Client: The target is the DNA base-flipping protein from Escherichia coli.

Target sequence: MLVSCAMRLHSGVFPDYAEKLPQEEKMEKEDSFPQRVWQIVAAIPEGYVTTYGDVAKLAGSPRAARQVGGVLKRLPEGSTLPWHRVVNRHGTISLTGPDLQRQRQALLAEGVMVSGSGQIDLQRYRWNY

Starting nanobody, numbered sequentially: EVQLVESGGGLVQPGGSLRLSCAASGFTIDDYTRIGWVRRAPGKGEELVARLLIENGKTYYADSVKGRFTISADISKNTAYLQMNSLRVEDTAVYYCARIERAYPGSPYYFIWGQGTLVTVSS

Structure prediction before any mutation:
């Protein structure tokens, strides 16, 4: 059994998501770590960024920043998740080469200033959740 | 071939004005078109200064240029413009016109760049 009563669901931003419990059965399972990462990243507003560490903390696993990176790396083609809004703790894009340029352009299109090396001013652009 | 060719850059004194033009070829500026101006100052990264959604006329302006710059387009000439007023030394940059695209709805945007035109603001 599970933990469907875990209504301290303030670990992420709130899409307005209510648990749905069928009257005769009992179950909504808690979201997995990847699902919590998806929910948090989906909530990052356009024009803002956050860090892998912040996402990990909000997902309930504050030491799991590397695993956040893994979840985002495994997103399928066609994903609408705004993974480009996640950067490292120094405000730098961790990717290199063409991937660096793709993330830079995505952020630039949202009005985020980005240096050629992928540096972003976190004081200015960090999401205040 | 899709091309965007900027013109109208040059040397201007602080407080002056310039109008940049962006002639598009290889595609038609239409209701599905999103056009922007990006600048790169010496030693700095890139900044989206203005963007126009042709479909509904909605604009975006960077805080650094609000009230001074105006983006527009003339569909009959297949050309976009950036009117730059009250120019300051910190506006000195190479200015690029760009078509802003995405591969599918909801995907991150990317840019198809023009060649750039230099604007120098100095006394």

Consultant: All structures and binding outcomes here are computed predictions, not experimental measurements.

Client: What do the binder mutations R102L, Y104G and Y110I do in the first trial?

Consultant: Predicted binding is weaker. In CDR3, Y104 originally hydrogen-bonds to the backbone of target G78 and S79. Removing its side chain may matter, but the variant has no reliable placement to examine.

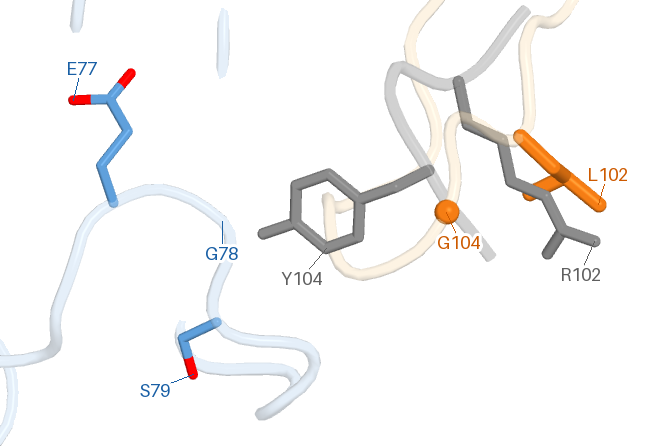
Y104G and R102L near target E77, G78 and S79, with old side chains gray, new ones orange and target residues blue. Here and below, any dashes link polar atoms that lie close in one sampled model; the description keeps to bonds found in a majority of the models.

Client: What about A103S, Y104S and F111D?

Consultant: These are computed to be unfavorable. The binder's F111, in CDR3, rests against target Q105, L108 and A109. Aspartate plausibly suits that largely nonpolar patch poorly, though its effect isn't isolated.

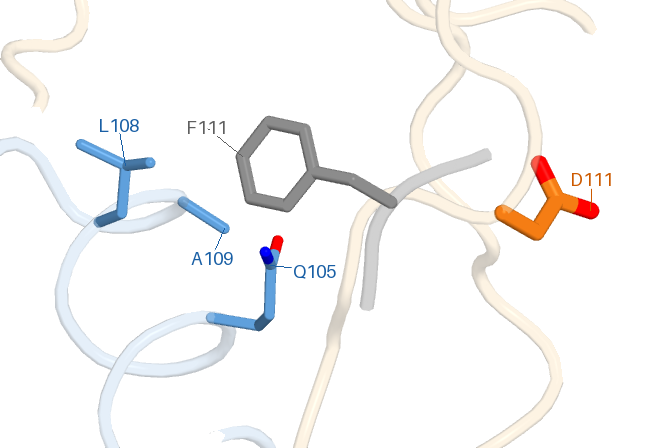
F111D beside target Q105, L108 and A109.

Client: And F111D with K58A and P105S?

Consultant: Predicted binding is again weaker. K58 in CDR2 has no lasting contact and P105 only grazes target T80, so losing the F111 ring is the likeliest cause.

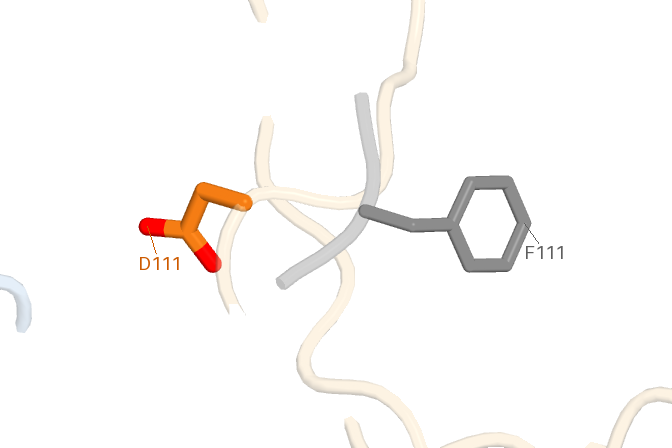
F111D, with the old binder overlaid on the new pose and no target residue within drawing range.

Client: How do A103D and P108G fare?

Consultant: The pair is computed to be unfavorable. The binder's P108 lies against target H84, while A103 has no steady partner. Glycine may both sacrifice that packing and loosen CDR3.

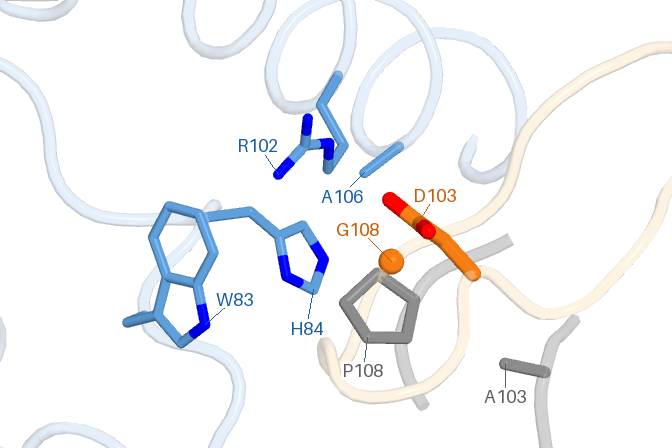
P108G and A103D with target W83, H84, R102 and A106.

Client: What happens with Y104K, Y110S and F111N?

Consultant: They weaken predicted binding. Three CDR3 aromatics give way to polar residues, probably costing contacts around target G78 and L108, and no dependable pose emerges.

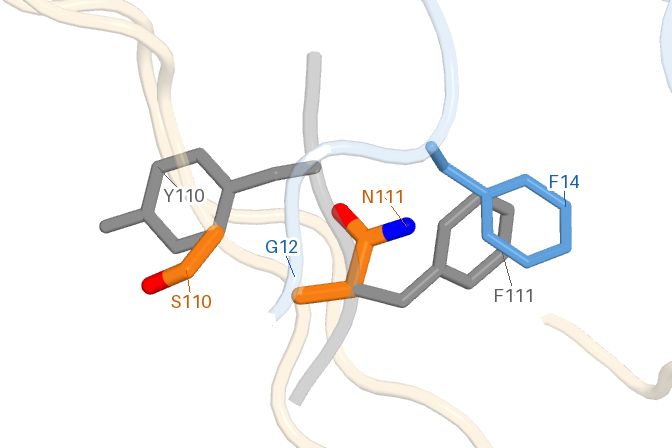
F111N and Y110S near target G12 and F14, with the old binder overlaid on the new pose.

Client: And Y104G with P105G?

Consultant: Predicted binding is about unchanged, so the starting design remains the template. The tyrosine that bonds to target G78 and S79 is gone and the pose is uncertain, so the contacts don't explain this tolerance.

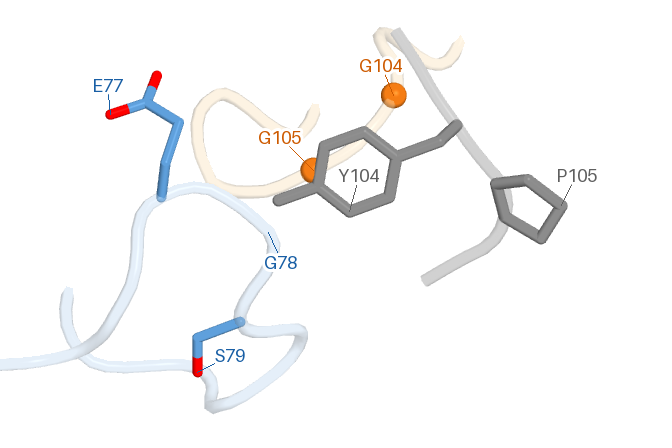
Y104G and P105G beside target E77, G78 and S79.

Client: What do P105G, S107I and Y110I give?

Consultant: Predicted binding is stronger, and this becomes the template. I107 packs against target W83 and H84, where serine had no steady contact. I110 meets target L108, whereas tyrosine only brushed Q105, and G105 gives up a glancing touch on target T80.

Elsewhere, binder R51 gains a salt bridge to target E46 and a hydrogen bond to the backbone of target A109, while binder L48 reaches target G111. Y104 loses its bond to target G78, and F111 leaves target Q105. The added hydrophobic packing plausibly helps, but no single mutation can take the credit.

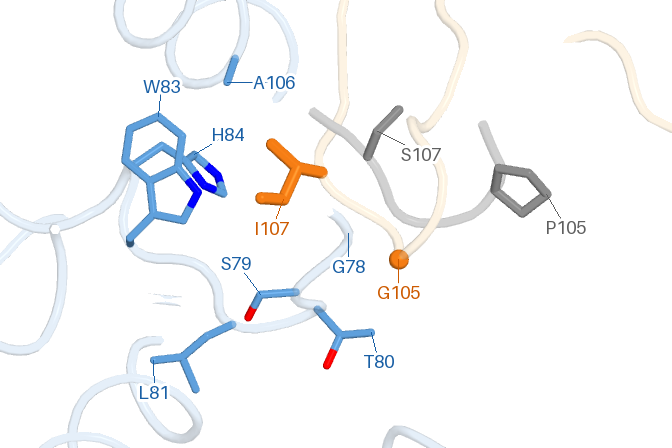
S107I and P105G with target residues including T80, W83 and H84.

Client: How does that template respond to E55R and Y104G?

Consultant: Predicted binding is probably weaker. Position 55 in CDR2 makes no steady contact with either side chain. Y104G removes packing against target G78, and the pose shifts, either of which may contribute.

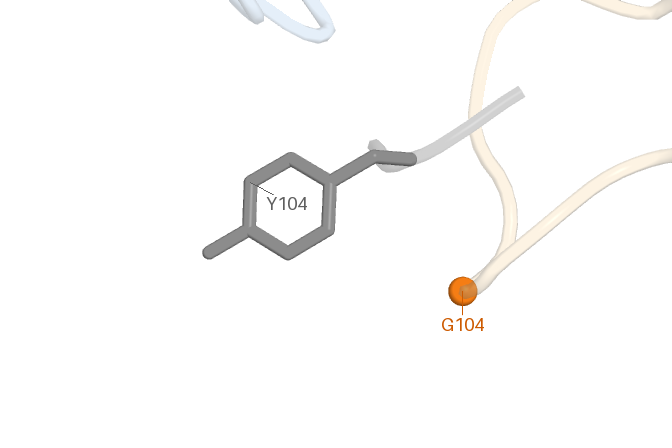
Y104G, with the old binder overlaid on the new pose and no target residue near enough to show.

Client: What about R51E, G105L and I110Q?

Consultant: They are computed to be strongly unfavorable. R51E puts a negative charge where CDR2 paired with target E46, and I110Q makes the side chain facing target L108 polar. Both could hurt, though the new pose is unreliable.

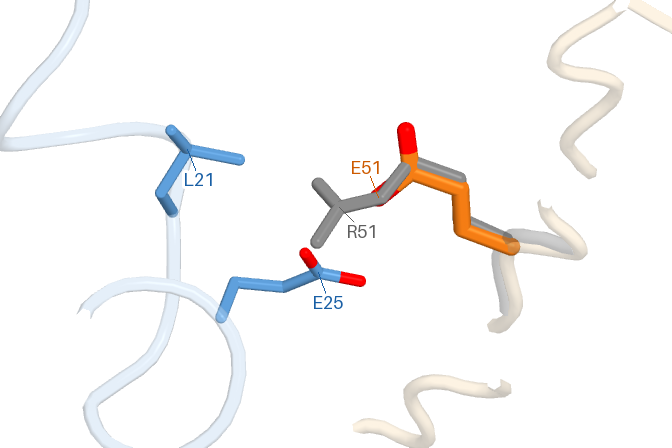
R51E near target L21 and E25, with the old binder overlaid on the new pose.

Client: And R102Y, Y104M and G105H?

Consultant: Predicted binding weakens. In the template, the binder's R102 also forms a salt bridge with target E46, which tyrosine cannot keep. Replacing Y104 may additionally disturb packing at target G78.

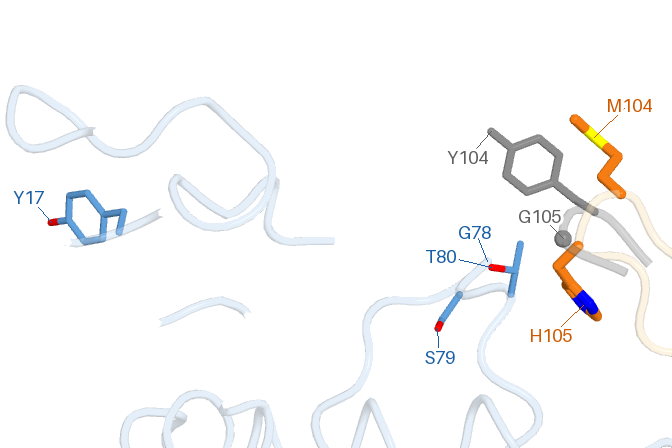
G105H and Y104M with target Y17, G78, S79 and T80.

Client: What comes of I107S with P108L?

Consultant: Much weaker predicted binding. The template's I107 covers target W83 and H84, and its P108 sits against target A106, A109 and E110. Shrinking one side chain while replacing its rigid neighbor may undo that fit.

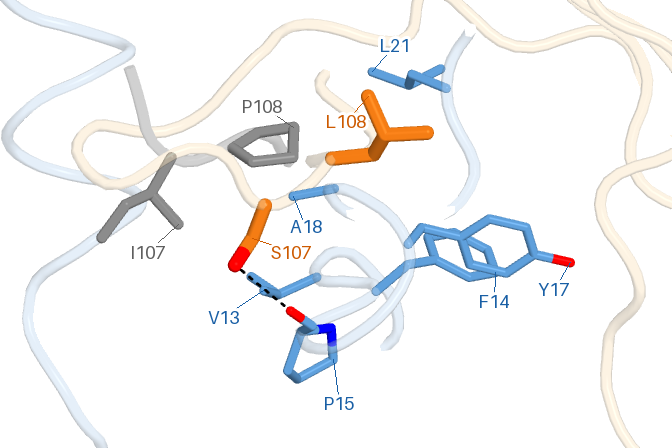
P108L and I107S near target F14, Y17 and L21, with the old binder overlaid on the new pose.

Client: And I107S with R102K and Y104Q?

Consultant: Predicted binding stays about level, and the template is kept. The pose shifts, both salt bridges to target E46 disappear, and S107 only skims target S79. New packing may compensate: binder P108 meets target W83 and R102, and binder Y109 meets target A106.

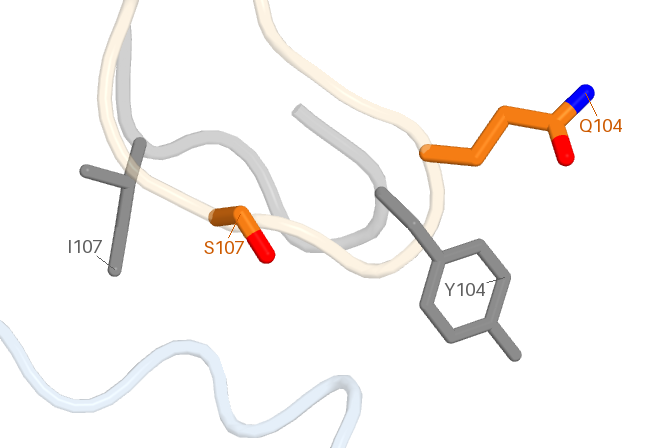
I107S and Y104Q, with the old binder overlaid on the new pose and no target residue close enough to draw.

Client: How about R51Y, R102H and Y104I?

Consultant: This set is computed to be unfavorable. Both arginines that paired with target E46 are gone, and the binder docks differently. Y51 touches target L21 and P22, while I104 lies against target Q39, I40, A43 and W127. These contacts apparently don't make up for the old ones.

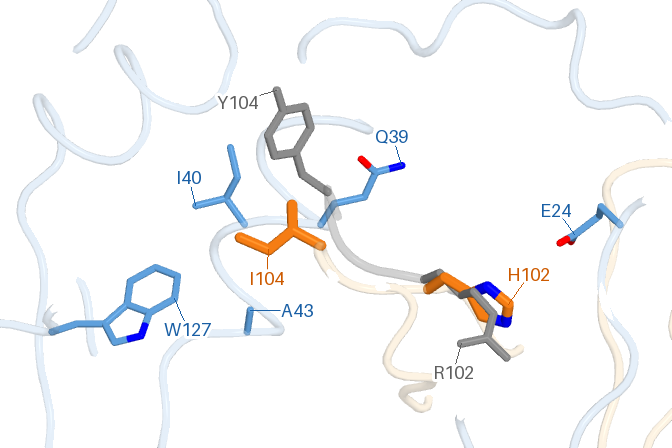
Y104I and R102H with target E24, Q39, I40, A43 and W127, the old binder overlaid on the new pose.

Client: What do I54L, G105P and I107S do?

Consultant: Predicted binding is far weaker. Of the replaced residues, only I107 has steady contacts, with target W83 and H84. Losing those while proline restricts the loop is a possible explanation.

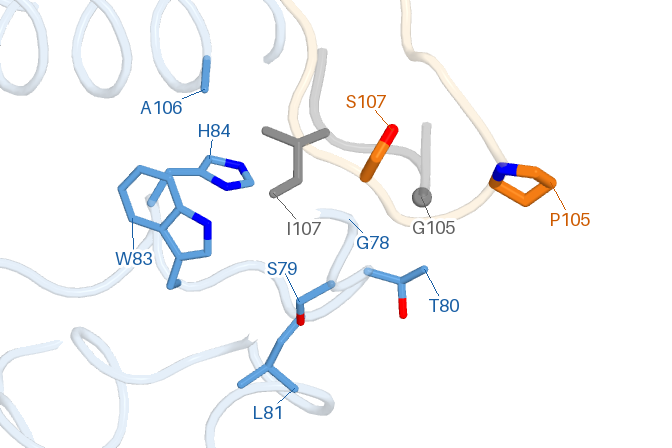
I107S and G105P with target residues including T80, W83 and H84.

Client: And Y104S with I110F?

Consultant: The pair is computed to be favorable and becomes the template. F110 spans target Q105, L108 and A109, where isoleucine reached only L108. S104 gives up target G78 and just brushes T80, and framework V38 and W113 lose target L108. The ring's broader coverage may outweigh those losses.

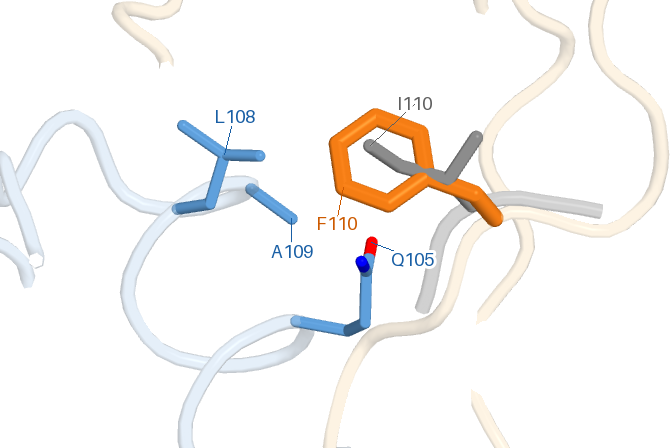
I110F beside target Q105, L108 and A109.

Client: What happens with Y32D and F110I?

Consultant: Predicted binding is much weaker. F110I removes the ring from target Q105, L108 and A109. Y32 in CDR1 has no steady target contact, but a charge there could disturb the binder's loops, so the cause is unresolved.

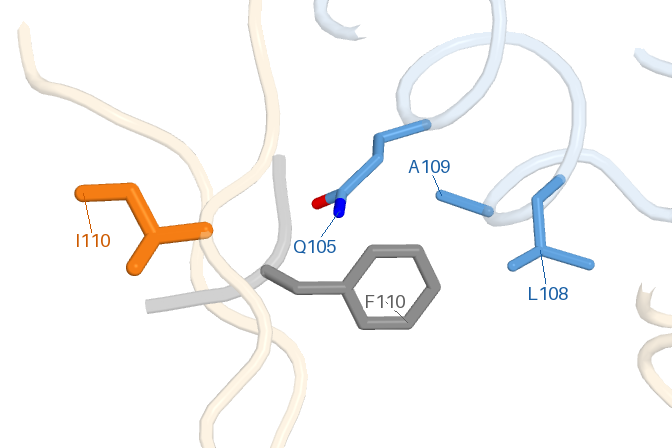
F110I with target Q105, L108 and A109.

Client: What about S104G, P108G and F110I?

Consultant: Together they are computed to be strongly unfavorable. Binder P108 and F110 both press on the target helix around A109. Trimming both while adding two flexible glycines may leave CDR3 poorly seated.

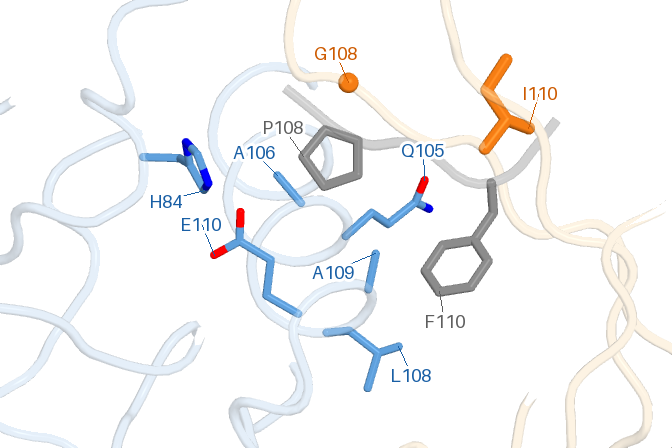
F110I and P108G with target H84, Q105, A106, L108, A109 and E110.

Client: And A103D, S104G and F110I?

Consultant: Predicted binding is stronger, making this the template. D103 forms a salt bridge with target R102, where alanine had no steady contact. In a shifted pose, I110 packs against target L108 and its backbone hydrogen-bonds to target Q105, while G104 grazes target G78. Binder V38 regains target L108, binder I100 meets target A109, and binder E46 makes a backbone hydrogen bond with target V114.

The new charge pair is a plausible contributor. Yet A103D, S104G and F110I each also appear in unfavorable combinations, so context seems to matter.

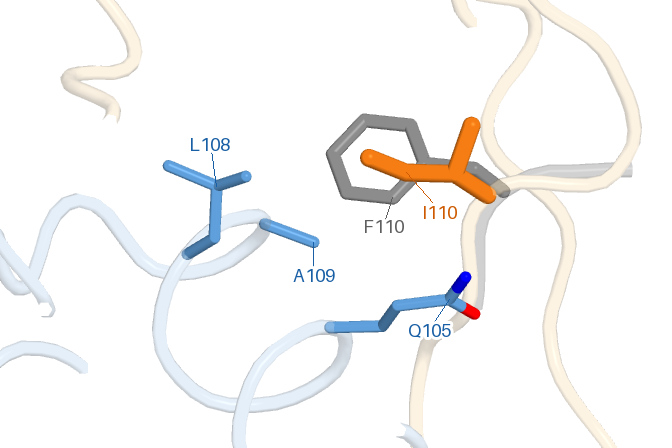
F110I alongside target Q105, L108 and A109.

Client: Which design comes out best overall?

Consultant: That one, with far stronger predicted binding than the start and a moderately confident interface. It carries A103D, Y104G, P105G, S107I and Y110I.

Final sequence: EVQLVESGGGLVQPGGSLRLSCAASGFTIDDYTRIGWVRRAPGKGEELVARLLIENGKTYYADSVKGRFTISADISKNTAYLQMNSLRVEDTAVYYCARIERDGGGIPYIFIWGQGTLVTVSS

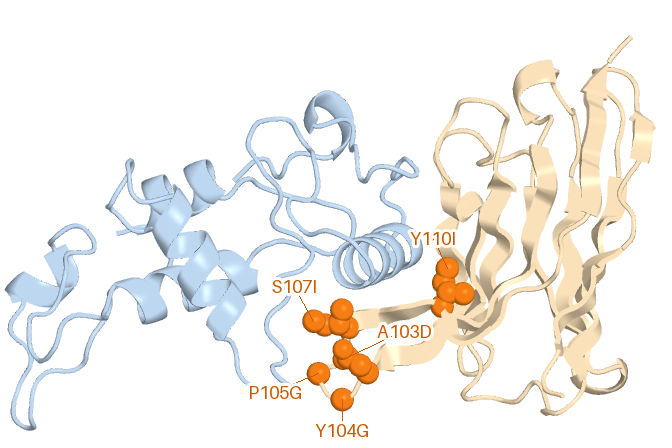
The final complex, with the target pale blue, the binder pale orange and side chains that differ from the start as orange spheres.

Client: What does this target want from a binder?

Consultant: The predictions favor hydrophobic coverage of the target helix around L108 and A109, supplied by framework V38, L48 and W113 and by CDR3 I100, P108 and I110. Binder position 110 takes isoleucine or phenylalanine, depending on context. They also favor isoleucine at 107 against target W83 and H84, and allow small residues at binder 104 and 105.

Complementary charges surround that core: binder R51 with target E46, binder D103 with target R102, and binder E46 with target R104. Binder Y60 adds a hydrogen bond to the backbone of target G111.

The predictions disfavor combinations that replace the binder's P108 or R51, or put polar, nonaromatic residues at its positions 110 or 111. Serine at 107 usually fares poorly too. Because every trial combines mutations, these preferences for individual positions remain inferences.